Scientist: The target is a DUF4365 domain-containing protein from Lachnospiraceae: MAKTEETLIIEDVLYQNLFGSNPCLAREYGTKEVTVTLLKEKKVKEIVDFLSYNAKKDEFRCYEIKVSMADFKSKAAKTWIGNYNYLVIPRELYLKQSLYEWKEQIPYYVGIIVVNVERRSKWVAKRPAPMEVSAGMKFMLRQSLIRTLFYQNDKLKKNSAAKIEQICQETEK

The starting design is a 65-residue minibinder: SDERIARFARRVYRANRRANYGEDGDPFDDDDLSDDDDAFSPSQLAAALDFLEVLIAQGETPAVV

Computed backbone of the complex, before any changes:
């Protein structure tokens, strides 16, 4: 349940990449931990570790973050349902296998992003292949992204109110 | 020196992207790598340095094409 510091840093690297080279203008809209529902006849809820949406191109990117070999082997290929799909791993994990070995263990269309947690850098070790995403799936992904963003914003507003209340009480001593 | 290492890292990284991604590039890395000389952002330089370090750790000889 508790996230590692590596996972938190990787999430921040993906978040900053939404802005590209212009920190004042996002190129895509996205966030972490987006819950999606995949099957109608059988209810299957999955979590996309990080989902981004390019509104200009109407394209989704799904990212799965793995920080250990045990984590990778237990949940590989879980929610790669976007137009572009990535495995995102820290440098030290990437170095445990050759690129050939990584490619054998993931679907052909899944790319690989390597993150240096100390430097907060990233680069693409394997290019993803573009995938078709049905109109119905895009509708669900947009709704899931919007709902997740709303709840995350609401949580931030509630946490800010609680922090202000705490500061006010400390000031009255 | 740090400047010679940085210049080499940028050239290796640019060459690798051209060879491996072609004109289309990876949409994730769609920020423009200028054809101009060493016009890398700080984040692009960090990525280039990390890429070079990984190549060396894997025992590969970096090359510029």
């Amino acid at each position: 349940m508790a996230k590692t510091e590596e996972t938190l840093i990787i999430e921040d690297v993906l978040y900053q990449n939404l802005f590209g080279s212009n920190p004042c203008l996002a190129r895509e809209y996205g966030t972490k931990e987006v819950t999606v529902t995949l099957l109608k006849e059988k209810k299957v809820k999955e979590i996309v570790d990080f989902l981004s949406y390019n509104a200009k191109k109407d394209e989704f990117r799904c990212y799965e973050i793995k920080v250990s070999m045990a984590d990778f082997k237990s949940k590989a290929a879980k929610t790669w349902i976007g137009n572009y799909n990535y495995l995102v791993i820290p440098r030290e994990l990437y170095l445990k296998q050759s690129l050939y070995e990584w490619k054998e263990q993931i679907p052909y269309y899944v790319g690989i992003i390597v993150v240096n947690v100390e430097r907060r850098s990233k680069w693409v070790a394997k290019r993803p292949a573009p995938m078709e995403v049905s109109a119905g799936m895009k509708f669900m992904l947009r709704q899931s992204l919007i709902r997740t963003l709303f709840y995350q914003n609401d949580k931030l507003k509630k946490n800010s109110a609680a922090k202000i209340e705490q500061i006010c009480q400390e000031t009255e001593k | 020196s740090d400047e010679r290492i940085a210049r080499f890292a940028r050239r290796v990284y640019r060459a690798n992207r051209r060879a491996n991604y072609g004109e289309d590039g990876d949409p994730f890395d769609d920020d423009d790598l200028s054809d101009d000389d060493d016009a890398f952002s700080p984040s692009q330089l960090a990525a280039a340095l990390d890429f070079l370090e990984v190549l060396i750790a894997q025992g590969e000889t970096p090359a510029v094409v």

Where do they meet?

Colleague: The binder's second helix lies against target Arg91, Leu95, Arg119 and Trp123. Its first helix reaches target Trp123, Val124 and Arg127, and the loop between them sets Phe28 among target Tyr63, Tyr86 and Ile113. All structures and binding effects here are computed predictions, not laboratory measurements.

Scientist: In round one, how does affinity compare with A47D in the binder's second helix?

Colleague: It is predicted to be higher. Ala47 only grazes the target, whereas aspartate forms a salt bridge with target Lys122 and hydrogen-bonds to its backbone. Pairing that positive charge probably explains the gain. This becomes the working design.

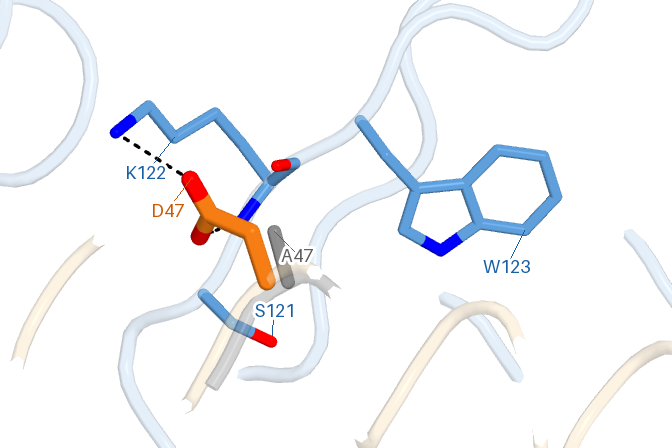
A47D beside target Ser121, Lys122 and Trp123, with the old side chain gray, the new one orange and target residues blue. Each close-up shows one of several predicted models, with close polar atoms joined by dashes; only those that persist from model to model count as bonds in the text.

Scientist: After G25N and P27L in the loop, plus D47E and F51L in the second helix, does it bind more or less avidly?

Colleague: Far less, the prediction says, with no reliable bound arrangement. Previously Pro27 rested on target Arg61, Asp47 paired with target Lys122 and Phe51 lay against target Trp123, while Gly25 had no stable partner. Disturbing several supports may be too much, but no single mutation can be blamed.

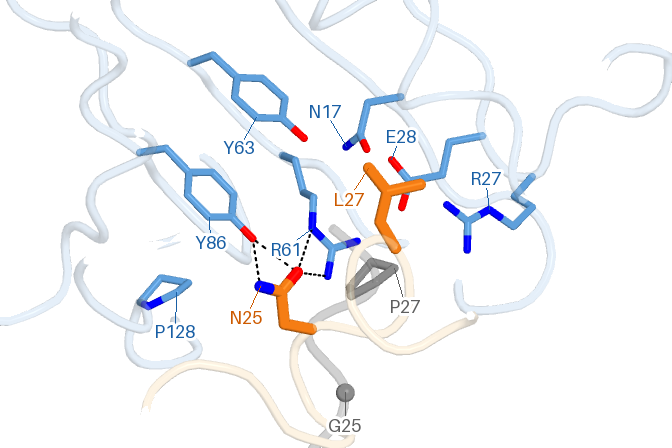
P27L and G25N near target Arg61, Tyr63 and Tyr86.

Scientist: What does N20E in the first helix do?

Colleague: Decline, and a steep one, as modelled. Asn20 sits against target Arg127, so glutamate might seem a natural partner, yet the variant finds no convincing placement. The contacts don't explain why.

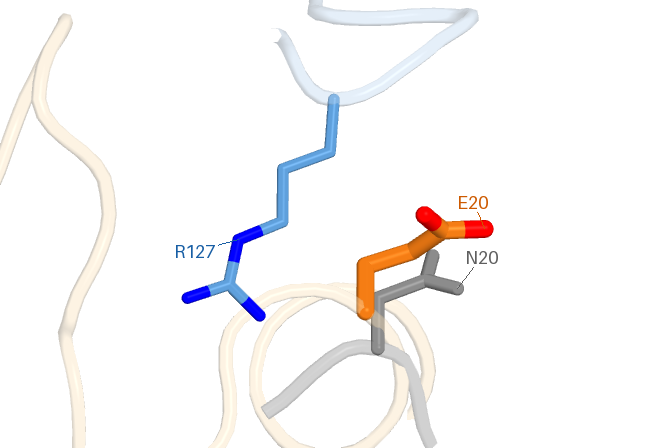
N20E beside target Arg127.

Scientist: Would D50N in the second helix hurt?

Colleague: Yes, it's predicted to hurt badly, leaving the binder's position uncertain. Asp50 forms salt bridges with target Arg91 and Arg119 and hydrogen bonds with target Asn116 and Trp123. Asparagine has nearly the same shape but is neutral, which suggests the charge is crucial. Asp50 stays.

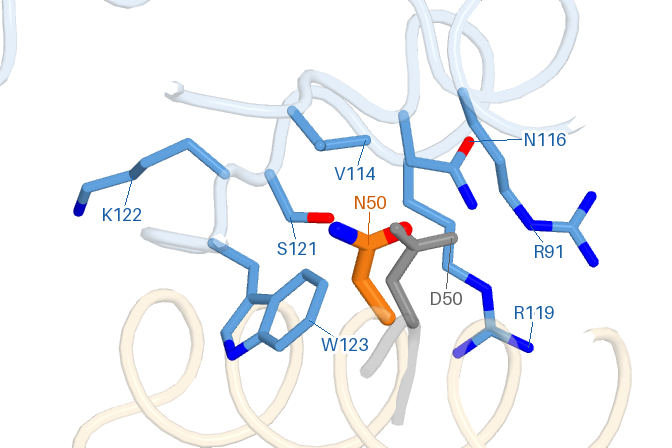
D50N among target Arg91, Asn116, Arg119 and Trp123.

Scientist: True or false: D24G in the loop with A57I in the second helix costs some binding.

Colleague: False; it gains predicted binding. Position 24 has no lasting contact either way. Isoleucine meets target Leu95 as alanine did, plausibly burying more hydrophobic surface, and binder Asp26 now touches target Arg127. Their shares can't be separated, and both mutations carry forward.

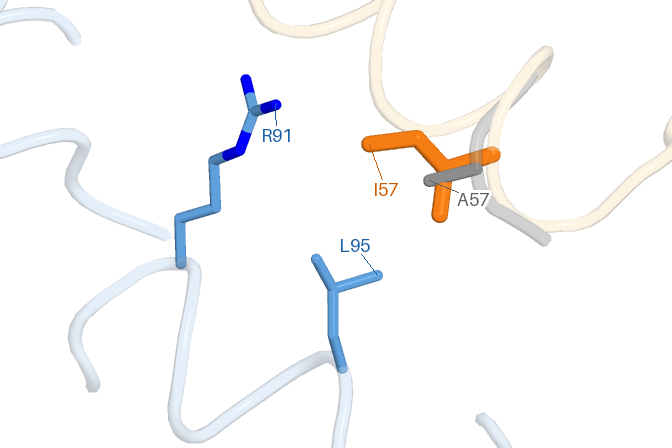
A57I near target Arg91 and Leu95.

Scientist: Does it bind better with N16H in the first helix?

Colleague: Yes, better in the model. Asn16 has no regular partner, but histidine hydrogen-bonds to the backbone of target Val124, and binder Tyr13 settles against target Trp123. The ring's longer reach may be what helps. His16 joins the working design.

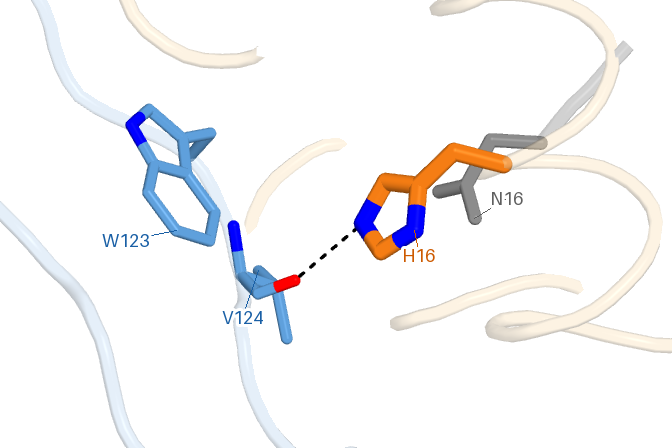
N16H beside target Trp123 and Val124.

Scientist: Imagine N20E again, now with D30H in the loop. How does affinity compare?

Colleague: It is predicted to be roughly unchanged. Position 20 trades a backbone hydrogen bond at target Val124 for one at Arg127. Histidine lies against target Arg27 and Glu28, where Asp30 only brushed the arginine. Glu20 is evidently tolerated in this setting, but neither mutation is kept.

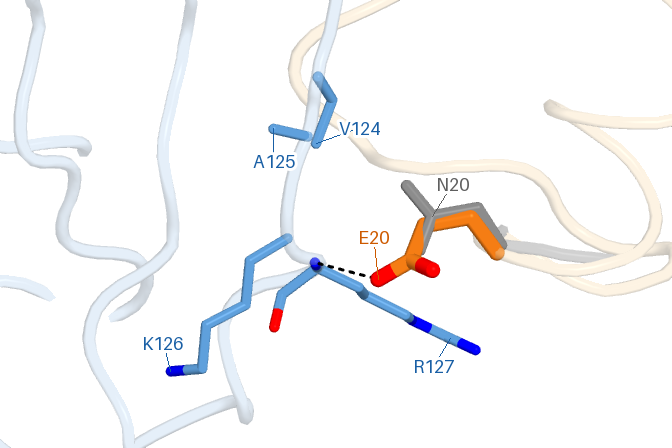
N20E along target Val124, Ala125, Lys126 and Arg127.

Scientist: With F28M and D30I in the loop, and D47G and D50Q in the second helix, is binding more or less avid?

Colleague: Much less avid, by prediction, and no dependable complex emerges. Asp30 contributed little, but the aromatic ring against target Tyr63, Tyr86 and Ile113 is gone, as are the charges facing target Lys122, Arg91 and Arg119. That fits the D50N result, though any of these mutations could contribute.

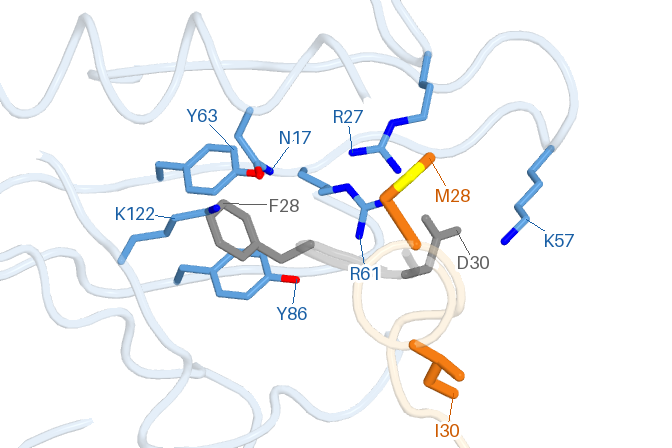
F28M and D30I laid onto the earlier design's pose, near target Arg27, Tyr63, Tyr86 and Lys122.

Scientist: A verdict on N20E and D30H combined with D26N in the loop and Q58L in the second helix?

Colleague: Improvement, as computed. Glu20 again bonds to the backbone of target Arg127, and His30 now nestles against target Asn17, Leu18 and Gly20. Asn26 gives up a hydrogen bond to target Tyr86, which the backbone of binder Gly24 takes over, and binder Asp31 pairs with target Lys122. Leucine probably suits target Leu95 better than polar glutamine did. Since N20E and D30H together were neutral, the additions seem to matter, singly or jointly. All four are kept.

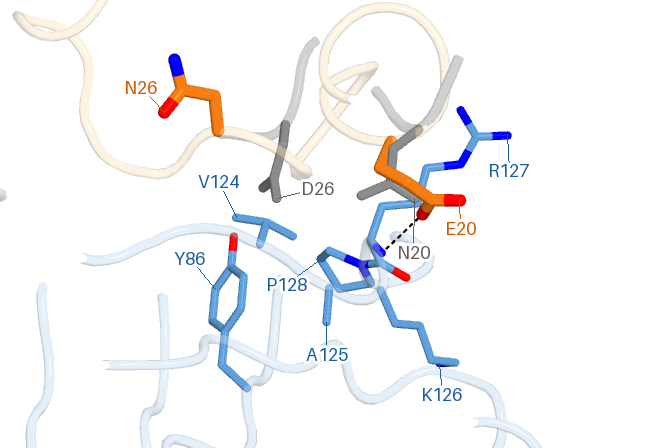
N20E and D26N near target Tyr86, Val124 and Arg127.

Scientist: Would A19E in the first helix, with D29T and S41T in the loop, hurt?

Colleague: No, the model says they should help. Position 19 still only skims target Arg127, and position 41 has no steady partner. Thr29 comes lightly against target Glu28, binder His30 gains a hydrogen bond to that glutamate, and binder Phe28 reaches target Val124. Removing a negative charge near the glutamate may contribute, though that isn't isolated. The working design takes all three.

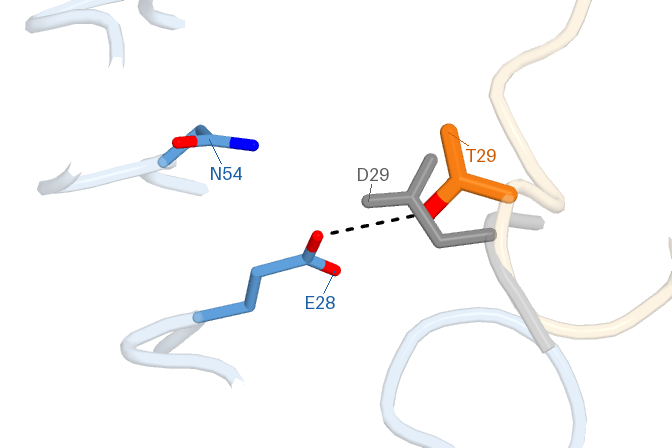
D29T near target Glu28 and Asn54.

Scientist: True or false: G22E in the loop costs binding.

Colleague: True, a great deal of predicted binding is lost, along with any trustworthy placement. Gly22 hardly contacts target Arg127. It follows the first helix, so perhaps the turn needs a backbone shape that glycine adopts more easily.

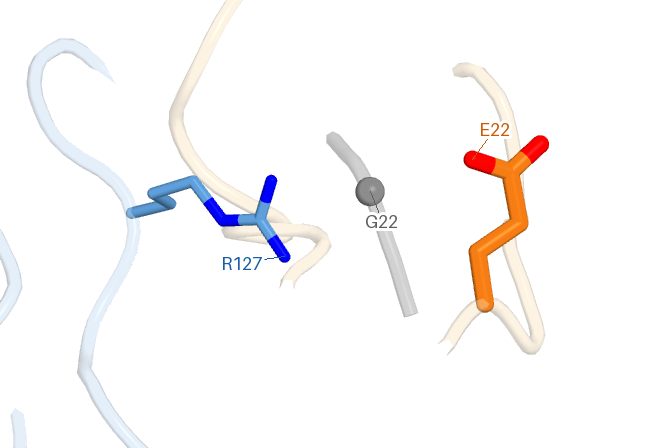
G22E laid onto the earlier design's pose, beside target Arg127.

Scientist: Is binding better with R17Q in the first helix and A63P in the tail?

Colleague: No, it's predicted to be worse. Neither position holds a contact with the target before or after, so the interface offers no explanation. Both are dropped.

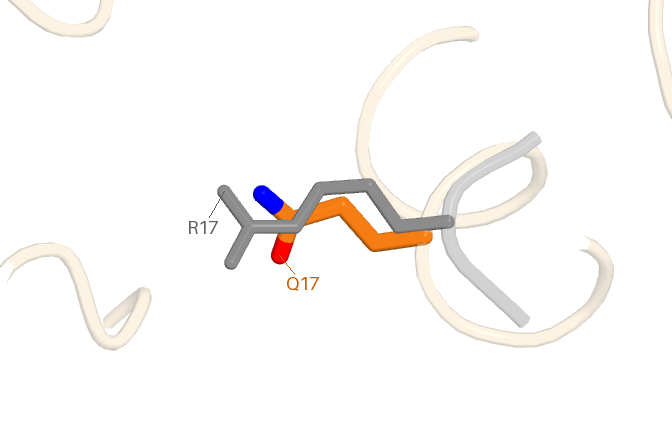
R17Q, with no target residue close enough to draw.

Scientist: Suppose the only difference is Q44E in the second helix. What happens to affinity?

Colleague: It comes out far lower in the prediction. Neither side chain engages the target consistently. Binder His30 loses its hydrogen bond to target Glu28, but that hardly accounts for so large a drop. Gln44 stays.

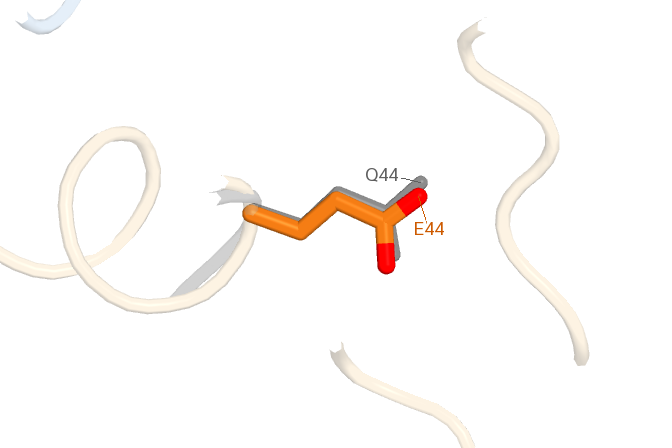
Q44E, with no target residue within drawing range.

Scientist: More or less avid after E23D and G25Y in the loop?

Colleague: Less avid, the model suggests. Position 23 stays unengaged. Tyrosine lies against target Tyr84, Arg127 and Pro130 and bonds through its backbone to target Tyr86, where Gly25 made only glancing contact. The bulk may strain the loop, although E23D could share the blame. Neither is kept.

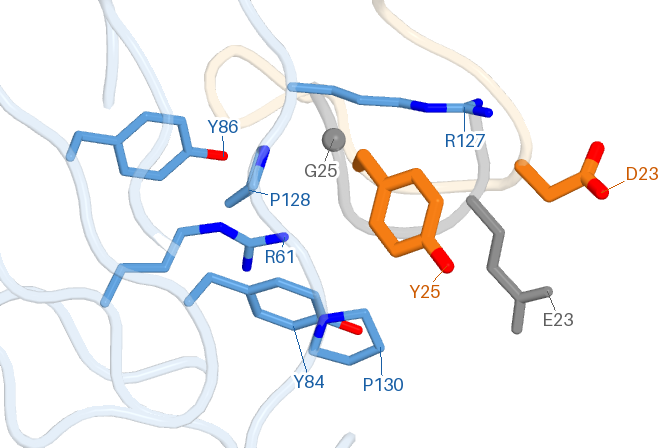
G25Y and E23D near target Tyr84, Tyr86, Arg127 and Pro130.

Scientist: And a word for A6R, A15E and R17Q, all in the first helix?

Colleague: Decline, as predicted. None has a stable target partner, old or new, yet binder His30 loses its bond to target Glu28 and binder Val54 leaves target Leu95. R17Q now appears in two weaker variants, though never alone. The working design stands.

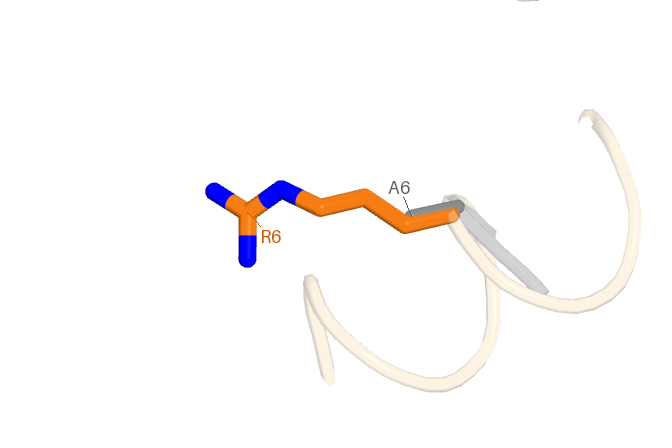
A6R, with no target residue near enough to show.

Scientist: Would R4A in the first helix and E23G in the loop hurt?

Colleague: No, they're expected to help. Position 4 makes no lasting contact either way. Glu23 had none, while glycine just reaches target Tyr84 and Arg127. A more pliable loop might settle closer, but such light contacts establish little. Both carry forward.

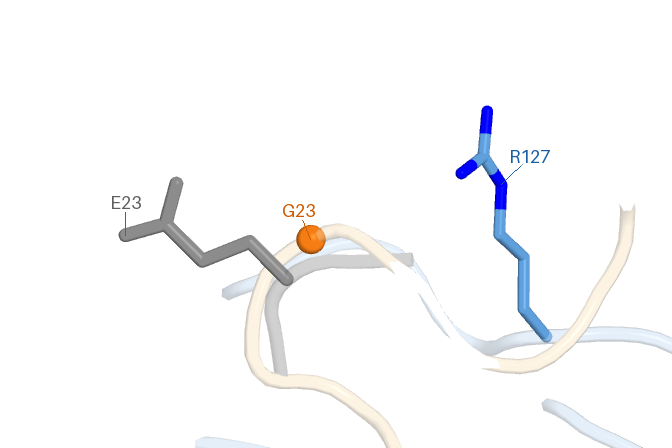
E23G near target Arg127.

Scientist: True or false: Y13F and E20K in the first helix, G25L in the loop and L49F in the second helix cost binding.

Colleague: True, and the predicted loss is large. Position 13 still rests on target Trp123, and position 49 stays marginal beside target Arg119. Lys20 touches target Val124 but loses the bond to target Arg127's backbone, and brings positive charge to an already basic stretch. Leu25 meets target Tyr84, Arg127 and Pro130, but glycine's backbone bonds to target Arg61 and Tyr86 disappear. Either change could be costly, and none of the four is kept.

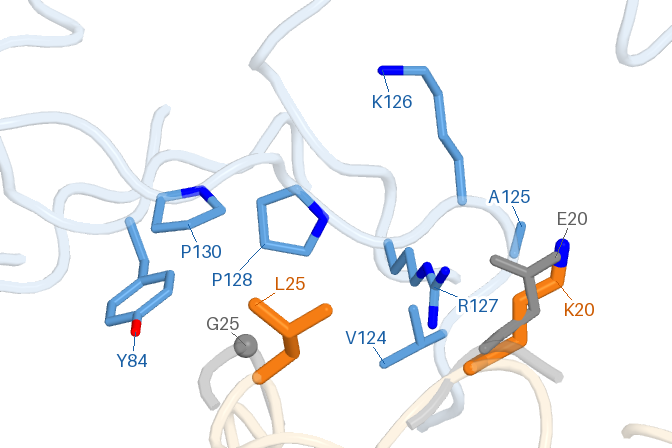
G25L and E20K near target Tyr84, Val124, Arg127 and Pro130.

Scientist: Does it bind better with N26R and H30N in the loop?

Colleague: No, worse in the model. Asn26 scarcely meets the target, while arginine forms salt bridges with target Glu28 and Glu59 but sits close to the like charge of target Arg61. Asn30 bonds to target Asn17, abandoning histidine's contacts with target Phe19, Gly20 and Glu28. Binder Tyr13 and Tyr21 also lose contacts. The losses apparently outweigh the new bridges, so both mutations are dropped.

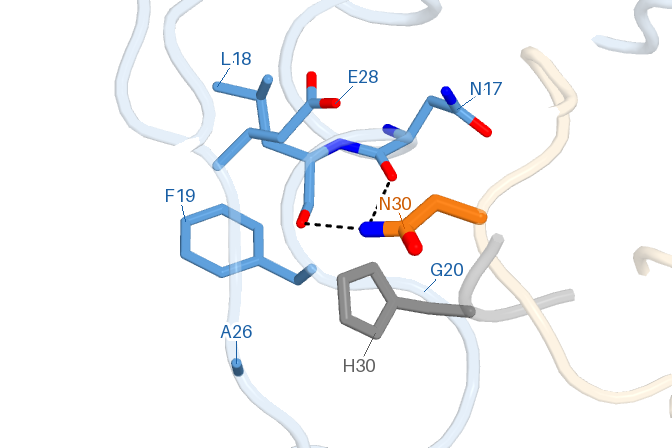
H30N near target Asn17, Phe19, Gly20 and Glu28.

Scientist: Which design is best overall?

Colleague: The working design that took R4A and E23G. It is predicted to bind far better than the start, with a confidently modelled interface: SDEAIARFARRVYRAHRREEYGGGGNPFTHDDLSDDDDAFTPSQLADALDFLEVLIILGETPAVV

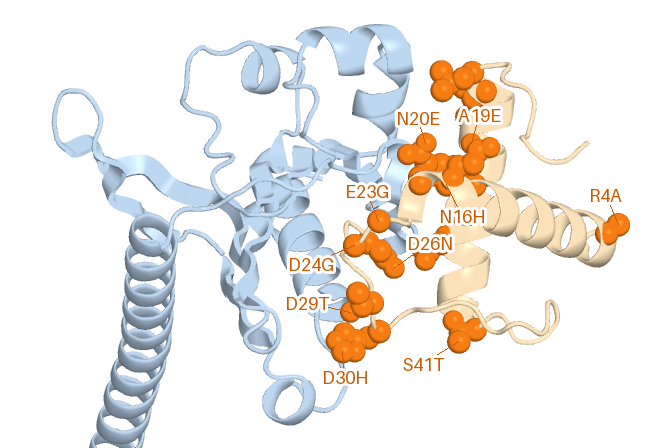
The final complex, with the target pale blue, the binder pale orange and side chains that differ from the start as orange spheres.

Scientist: So what does this target want from a binder?

Colleague: The predictions favor acids on the second helix: Asp50 and Glu53 facing target Arg91 and Arg119, and Asp47, helped by the loop's Asp31, facing target Lys122. Alongside them go the binder's aromatic Tyr13 and Phe51 on target Trp123, and its hydrophobic Val54, Ile57 and Leu58 around target Leu95. Binder His16, Glu20 and Tyr21 hydrogen-bond to the target backbone at Val124 and Arg127, though Glu20 depends on its setting.

In the loop, they favor glycines at 22 to 25, with the last two bonding through their backbone. Binder Pro27 and Phe28 cover the hydrophobic patch of target Tyr63, Tyr86, Ile113 and Val124, and His30 meets target Gly20 and Glu28.

They argue most clearly against neutralizing Asp50 or putting glutamate at 22 or 44. Larger side chains at 25 also look unfavorable, though they appear only alongside other mutations. Neither extra contacts nor an outlying position makes a mutation safe.